# Nanobody substitutions against a Steinernema autophagy-related protein

The target is an autophagy-related protein from Steinernema, or possibly one domain of it.

Target sequence: MQRVSVFQWEHSLKERLADAEHILTESSGERVPVVVERVSQSNLQPIIRKNHAIPVHWNFMTFIMFVRKWLRLKPEESLVCIVNETIPSMTTTMGEIYKSHKQEDKFVYFHYCEENVFG

Starting nanobody, numbered sequentially along the chain: QVQLQESGGGLVQAGGSLRLSCAASGNISSKFRMGWYRQAPGKEREFVAGIVGDQTYYADSVKGRFTISRDNAKNTVYLQMNSLKPEDTAVYYCAAKSPSRGNWYWGQGTQVTVSS

The two are predicted to dock like this:
């Protein structure tokens, strides 16, 4: 069981594989393919473009700060990013997360929401 | 060259049910992605449910309450909406996409209003 992805609904497996392969090839493996989607119950702003190439050496804290800036969140506003219904350690690298959680289309999927929506 | 026409919207009390229909005309097949999106006042249009071939997809907020189905002989997609909540109030749009990186086709929308 996994959380539904609008990206997976809108794009076939073949299309998603092509996009992920392009990111990996163009970055020579220095970036990992990532999908970032809002949890459907969240009141946070949606991120229009869902697929991204994220530096492999960023830790999860850096990734979260990137998403916060993207959403223009104020310091008092909460943000949780989940992968496979879990929250990685803040020091885990995006490369480690990718290796552990990439799906068959070679993307890793994050869903974001406010802390009170997560649980 | 694909046209979509929604029907079945209306006013319903919370806890009630409603069935939306989307008739597609033009050059369409079971390989097209067909589905439903909705837009409440002041909000972004959001995915509700979709079907391609035998595979169905549901937004988490509607899973277990809504069912999408397709009648390929009639080129019609249905959305059975049960256990409706005031939060389901929105204009519901039918959408279709060809199997490659083709364009999306959209209907004009049908209003669903769920009273408390």
């Amino acid at each position: 069981m996994q959380r539904v992805s609008v990206f997976q609904w809108e794009h076939s497996l073949k299309e998603r594989l092509a996009d992920a392969e392009h990111i990996l090839t163009e970055s020579s493996g220095e970036r990992v393919p990532v999908v970032v989607e809002r949890v459907s119950q969240s009141n946070l702003q949606p991120i229009i473009r869902k697929n991204h190439a994220i530096p492999v050496h960023w830790n999860f804290m850096t990734f979260i700060m990137f998403v916060r800036k993207w959403l223009r969140l104020k310091p008092e506003e909460s943000l949780v990013c989940i992968v496979n219904e879990t929250i990685p350690s803040m020091t885990t690298t995006m490369g480690e997360i990718y290796k552990s959680h990439k799906q068959e289309d070679k993307f890793v999927y994050f869903h974001y929401c406010e802390e009170n929506v997560f649980g | 060259q694909v046209q979509l026409q929604e029907s079945g919207g209306g006013l319903v009390q919370a806890g009630g049910s409603l069935r939306l229909s989307c008739a597609a005309s033009g050059n369409i097949s079971s390989k097209f992605r067909m589905g439903w999106y909705r837009q409440a006042p002041g909000k972004e249009r959001e995915f509700v449910a979709g079907i391609v071939g035998d595979q169905t997809y549901y937004a988490d907020s509607v899973k277990g309450r809504f069912t999408i189905s397709r009648d390929n002989a009639k080129n019609t997609v249905y959305l059975q909406m049960n256990s409706l909540k005031p939060e389901d109030t929105a204009v519901y749009y039918c959408a279709a996409k060809s199997p490659s990186r083709g364009n999306w086709y959209w209907g004009q929308g049908t209003q669903v209003t769920v009273s408390s």

All structures and binding outcomes here come from computer prediction, not from measurement.

## Round 1

The binder's R33, in CDR1, hydrogen-bonds to the backbone of target W9 and packs against W9, E10 and S12. What does changing R to W at position 33 do?

Prediction: Computed binding goes down sharply, and the starting design remains the incumbent. The model cannot place the variant reliably. A rigid indole probably cannot reproduce the reach and hydrogen bonding of arginine.

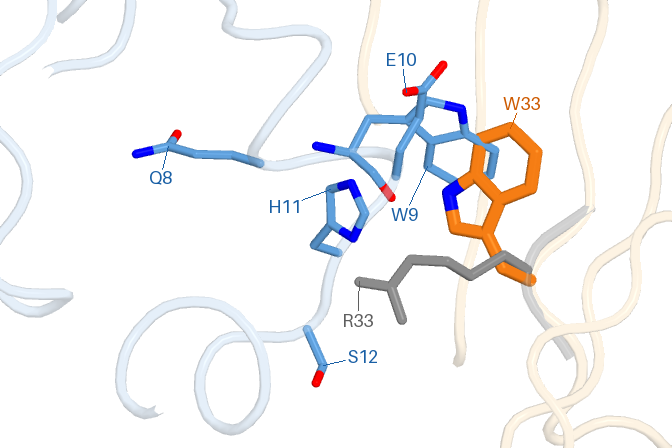
R to W at position 33, overlaid on the earlier pose near target W9, E10 and S12, with the old side chain gray, the new one orange and target residues blue. The close-ups each come from a single predicted structure, whose polar contacts are dashed; a bond that most other predictions lack is treated as absent in the text.

## Round 2

In the binder's CDR3, K97 hydrogen-bonds to the backbone of target E10, while G102 has no steady contact. What follows from K to R at position 97 together with G to R at position 102?

Prediction: The variant is predicted to bind better and becomes the incumbent. R97 keeps the hydrogen bond and adds a salt bridge to target E15. R102 packs on E15 and pairs with target D19, taking over both roles from binder R101. Elsewhere, binder V52 gains contact with target W9, and binder D60 loses its salt bridge to target R3. Arginine plausibly suits this acidic helical surface, though neither substitution can be credited alone.

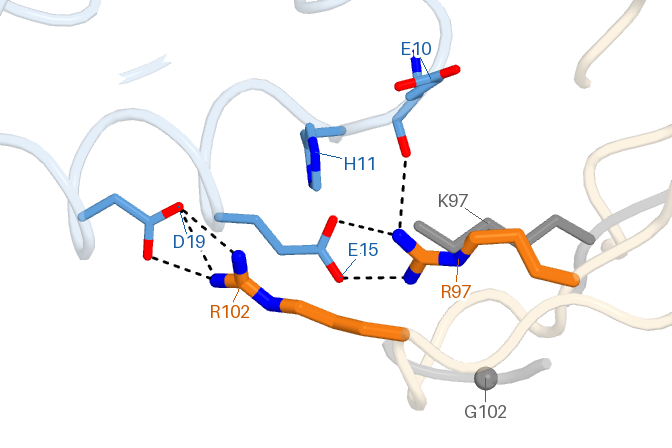
K to R at position 97 and G to R at position 102, with target E10, H11, E15 and D19.

## Round 3

With the new CDR3, binder R33 still bonds to the target's W9 backbone and touches W9 and E10. How does R to W at position 33 fare here?

Prediction: It scores far below the incumbent and is dropped. Again no dependable pose emerges, so the added arginines apparently cannot compensate for losing R33.

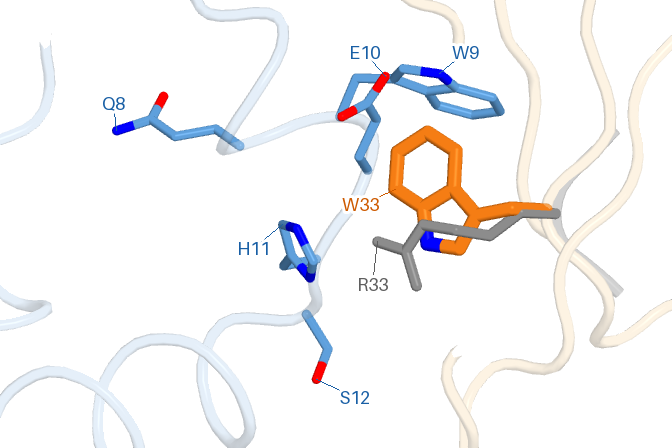
R to W at position 33, overlaid on the earlier pose beside target Q8 through S12.

## Round 4

In the binder's CDR2, G53 makes no lasting contact and Y57 rests against target W9. What happens with G to L at position 53 plus Y to W at position 57?

Prediction: Computed binding is about level, so neither substitution is kept. L53 finds no steady partner, while W57 packs on target Q8 as well as W9. One aromatic ring seems able to stand in for another here.

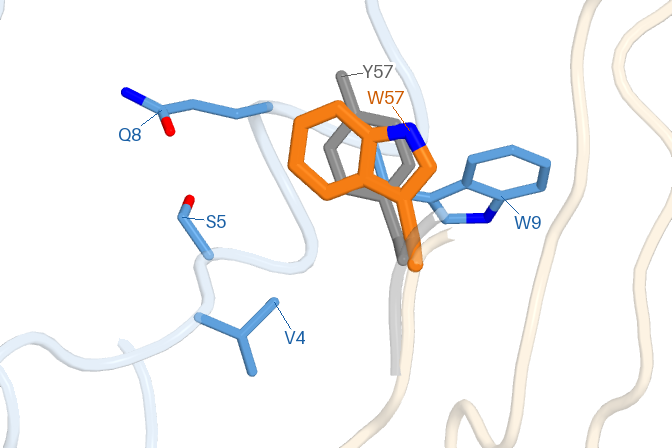
Y to W at position 57, with target V4, S5, Q8 and W9.

## Round 5

Binder G35, in CDR1, only grazes target W9. What is the effect of G to W at position 35?

Prediction: The variant is much less likely to bind, by the model, and is discarded. Its placement is uncertain. Glycine's lack of a side chain may leave room that the target's W9 needs.

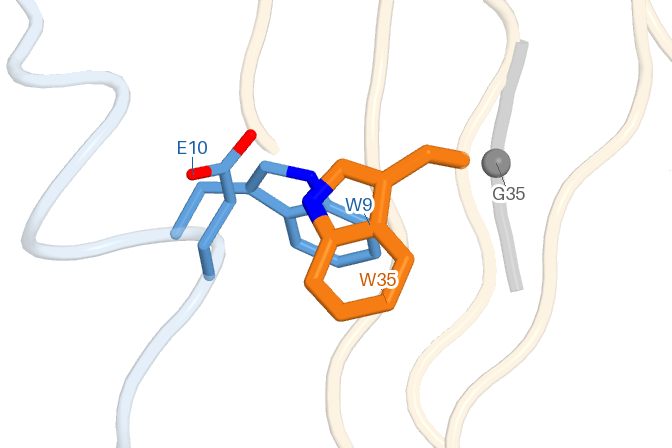
G to W at position 35, overlaid on the earlier pose near target W9 and E10.

## Round 6

The binder's I51, in CDR2, has only marginal contact with target W9. Does I to V at position 51 matter?

Prediction: The variant scores about even with the incumbent, which stays. V51 is just as peripheral to W9, suggesting that the lost methyl group contributes little to the interface.

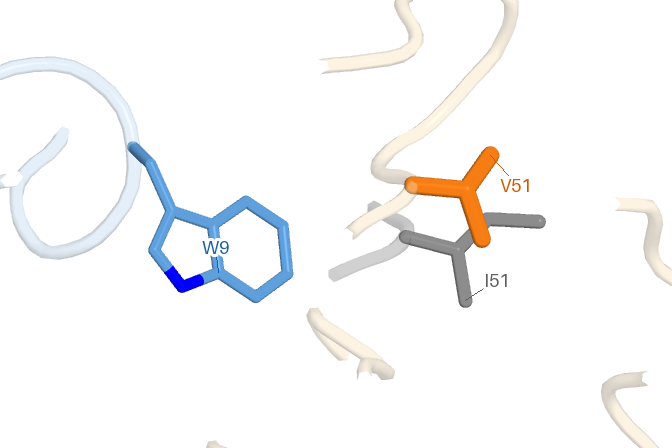
I to V at position 51, with target W9.

## Round 7

Binder G35 lies at the edge of contact with target W9. What about a flexible side chain, with G to M at position 35?

Prediction: Computed binding falls steeply, and glycine stays. No convincing complex is found. Since methionine fares as poorly as tryptophan, the likely problem is bulk, whether rigid or flexible.

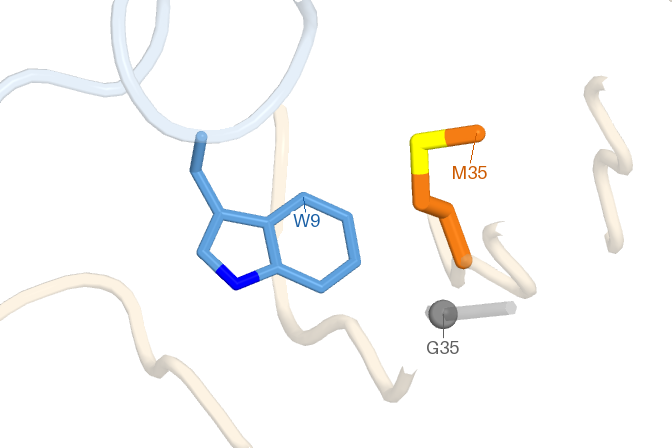
G to M at position 35, with target W9.

## Round 8

G50, in the binder's CDR2, also just brushes target W9. How does the model respond to G to N at position 50?

Prediction: The variant is predicted to bind far worse and is set aside. It settles into no trustworthy pose. Even a modest polar side chain may crowd the space around W9.

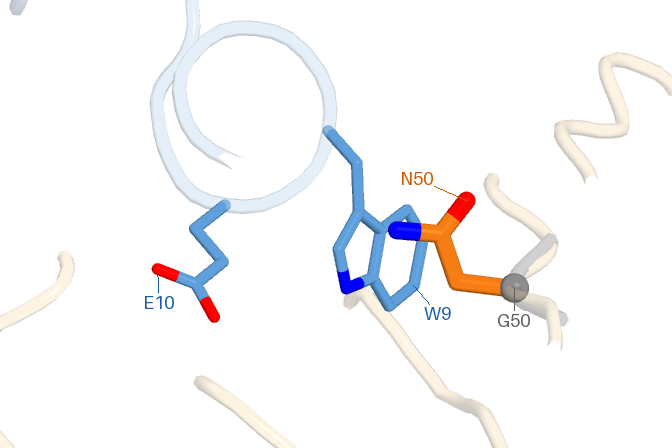
G to N at position 50, overlaid on the earlier pose near target W9 and E10.

## Round 9

Binder Y58, in CDR2, makes glancing contact with target V4. What comes of removing its hydroxyl, with Y to F at position 58?

Prediction: Computed binding hardly moves, and the incumbent stands. F58 meets V4 just as lightly, while binder R33 stops packing on target E10. The hydroxyl appears dispensable.

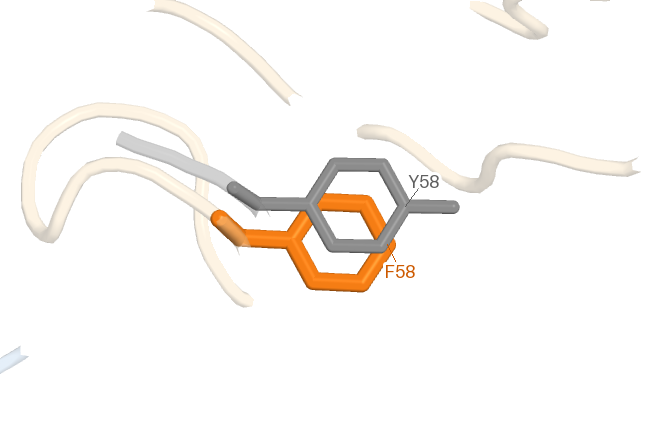
Close-up of Y to F at position 58.

## Round 10

The binder's A59, in CDR2, scarcely reaches target V4. What does A to Q at position 59 bring?

Prediction: This variant scores above the incumbent and replaces it. Q59 packs against S40, in a target loop. The longer polar side chain probably spans a gap that alanine cannot, and it suits a serine neighbor.

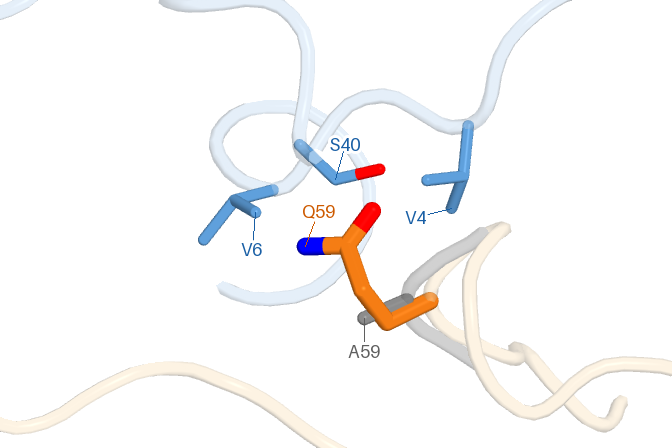
A to Q at position 59, with target V4, V6 and S40.

## Round 11

Binder G35 skims target W9, and binder Y57 packs against it. What results from G to R at position 35 combined with Y to I at position 57?

Prediction: By the model, the pair is far less likely to bind, and neither is carried forward. No pose is well supported. Bulk at position 35 could explain this by itself, given the earlier rounds, so the effect of I57 remains unknown.

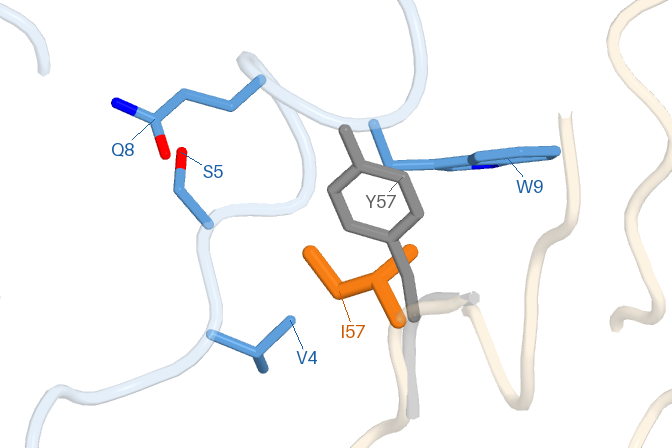
Y to I at position 57, overlaid on the earlier pose near target V4, S5, Q8 and W9.

## Round 12

Binder R102 packs on target E15 and forms a salt bridge with D19. Where does R to P at position 102 leave the design?

Prediction: It is predicted to bind about as well, and the incumbent keeps R102. Proline has no stable target contact, while binder D60 gains a hydrogen bond to the backbone of target V4. Either the D19 salt bridge adds little or the new bond offsets its loss.

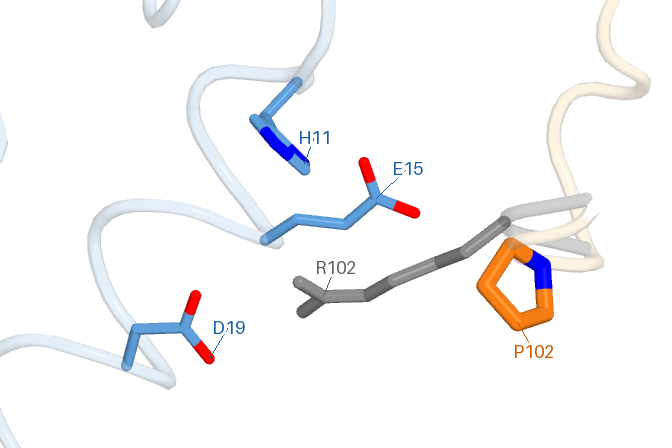
R to P at position 102, with target H11, E15 and D19.

## Round 13

In the incumbent carrying Q59, binder R33 bonds to the target's W9 backbone and lies against W9, E10 and S12. What does R to W at position 33 do in this setting?

Prediction: Computed binding drops heavily, so arginine is retained. Once more the model cannot position the variant with confidence. The same result across different backgrounds suggests a local need that tryptophan cannot meet.

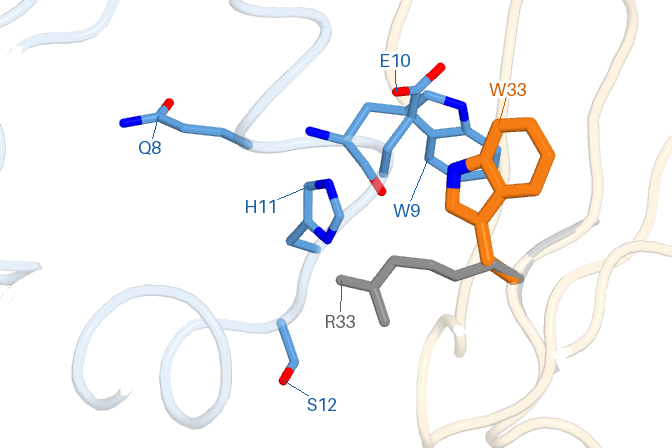
R to W at position 33, overlaid on the earlier pose alongside target Q8 through S12.

## Round 14

S100, in the binder's CDR3, has no regular partner on the target. How does S to H at position 100 compare?

Prediction: The variant scores roughly level with the incumbent and is not adopted. H100 makes no steady contact either, which probably explains the indifference.

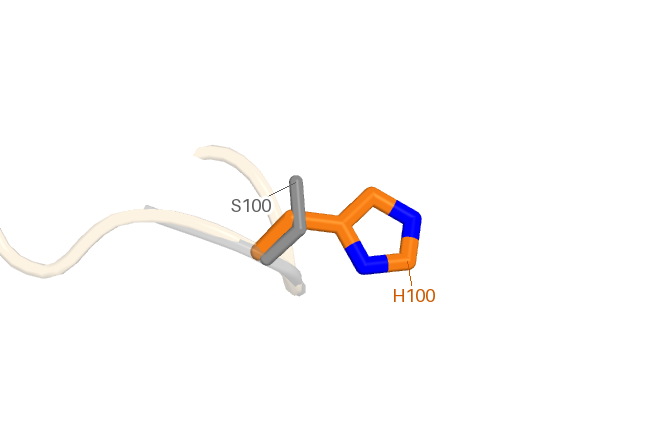
Close-up of S to H at position 100.

## Round 15

The ring of binder Y57 sits against target W9. What happens with Y to K at position 57?

Prediction: The variant is predicted to bind much worse, and Y57 stays. K57 still packs on W9, but binder Y37 loses its hydrogen bond to W9, binder W104 loses its packing there, and binder R33 no longer touches target S12. A broad aromatic face may steady W9 among its other partners in a way that a thin, charged chain cannot.

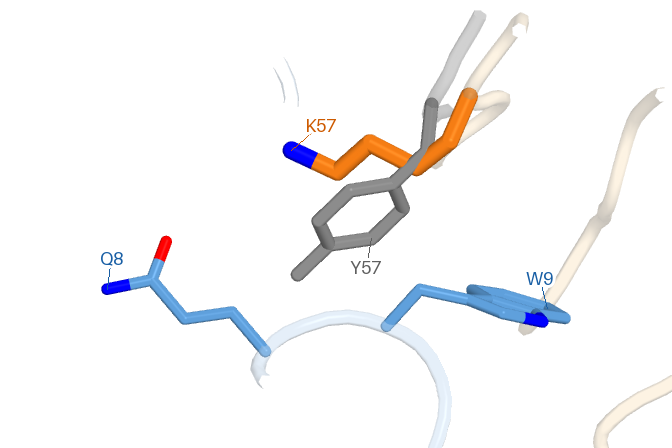
Y to K at position 57, with target Q8 and W9.

## Round 16

Binder Y58 still only brushes target V4. With Q59 now next door, what does Y to F at position 58 do?

Prediction: The variant is about as likely to bind, by the model, and the incumbent holds. F58 remains marginal, and binder D60 gains a hydrogen bond to the target's V4 backbone. Again the hydroxyl seems unimportant.

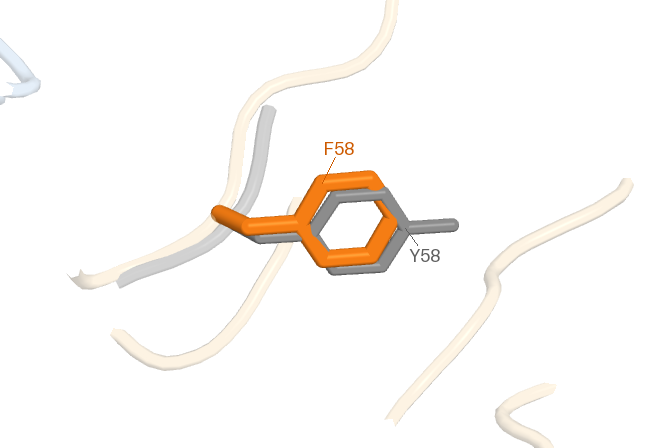
Close-up of Y to F at position 58.

## Round 17

The same binder Y58 has only that light touch on target V4. What follows from Y to I at position 58?

Prediction: Computed binding goes up, making this variant the incumbent. I58 itself still just grazes V4, but binder Y57 now packs on V4, and binder S61 forms a backbone hydrogen bond with target S40. Since phenylalanine makes little difference, replacing the ring with a smaller, branched side chain may let neighboring residues settle closer to the target.

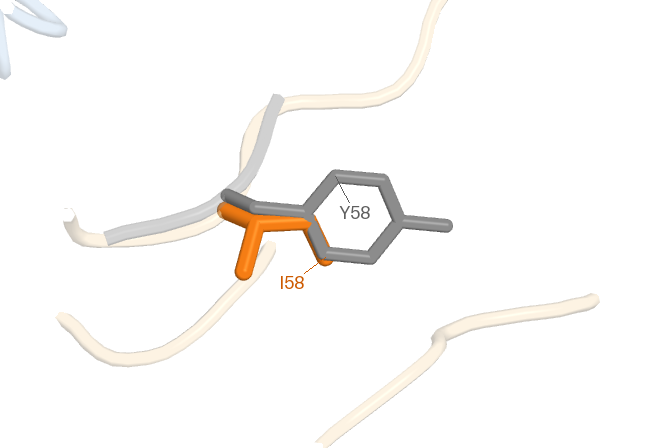
Close-up of Y to I at position 58.

## The best design

The best design carries K to R at position 97, G to R at position 102, A to Q at position 59 and Y to I at position 58. It is predicted to bind far better than the starting nanobody, with a confidently modelled interface.

Final sequence: QVQLQESGGGLVQAGGSLRLSCAASGNISSKFRMGWYRQAPGKEREFVAGIVGDQTYIQDSVKGRFTISRDNAKNTVYLQMNSLKPEDTAVYYCAARSPSRRNWYWGQGTQVTVSS

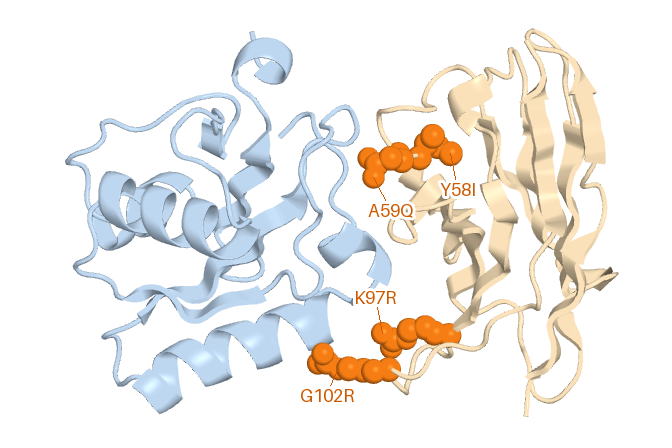
The final complex, with the target pale blue, the binder pale orange and side chains that differ from the start as orange spheres.

## What this target wants from a binder

The predictions favor a binder built around target W9 and E10. Binder R33 and Y37 supply hydrogen bonds, while F47, V52, Y57 and W104 pack around W9. Position 57 appears to need an aromatic ring, and glycine is favored at 35 and 50, probably to leave W9 room.

Toward the target's acidic E15 and D19, the model favors arginines at binder positions 97 and 102, although proline at 102 does about as well. Near target V4 and S40, it favors isoleucine at 58 and glutamine at 59. Framework residues, untested here, complete the interface: binder E44 packs on target P46, and binder E46 pairs with target R38.

The predictions argue against tryptophan at 33, bulky residues at 35, asparagine at 50 and lysine at 57. The substitutions tried at 51, 53 and 100, which have little target contact, bring no computed gain.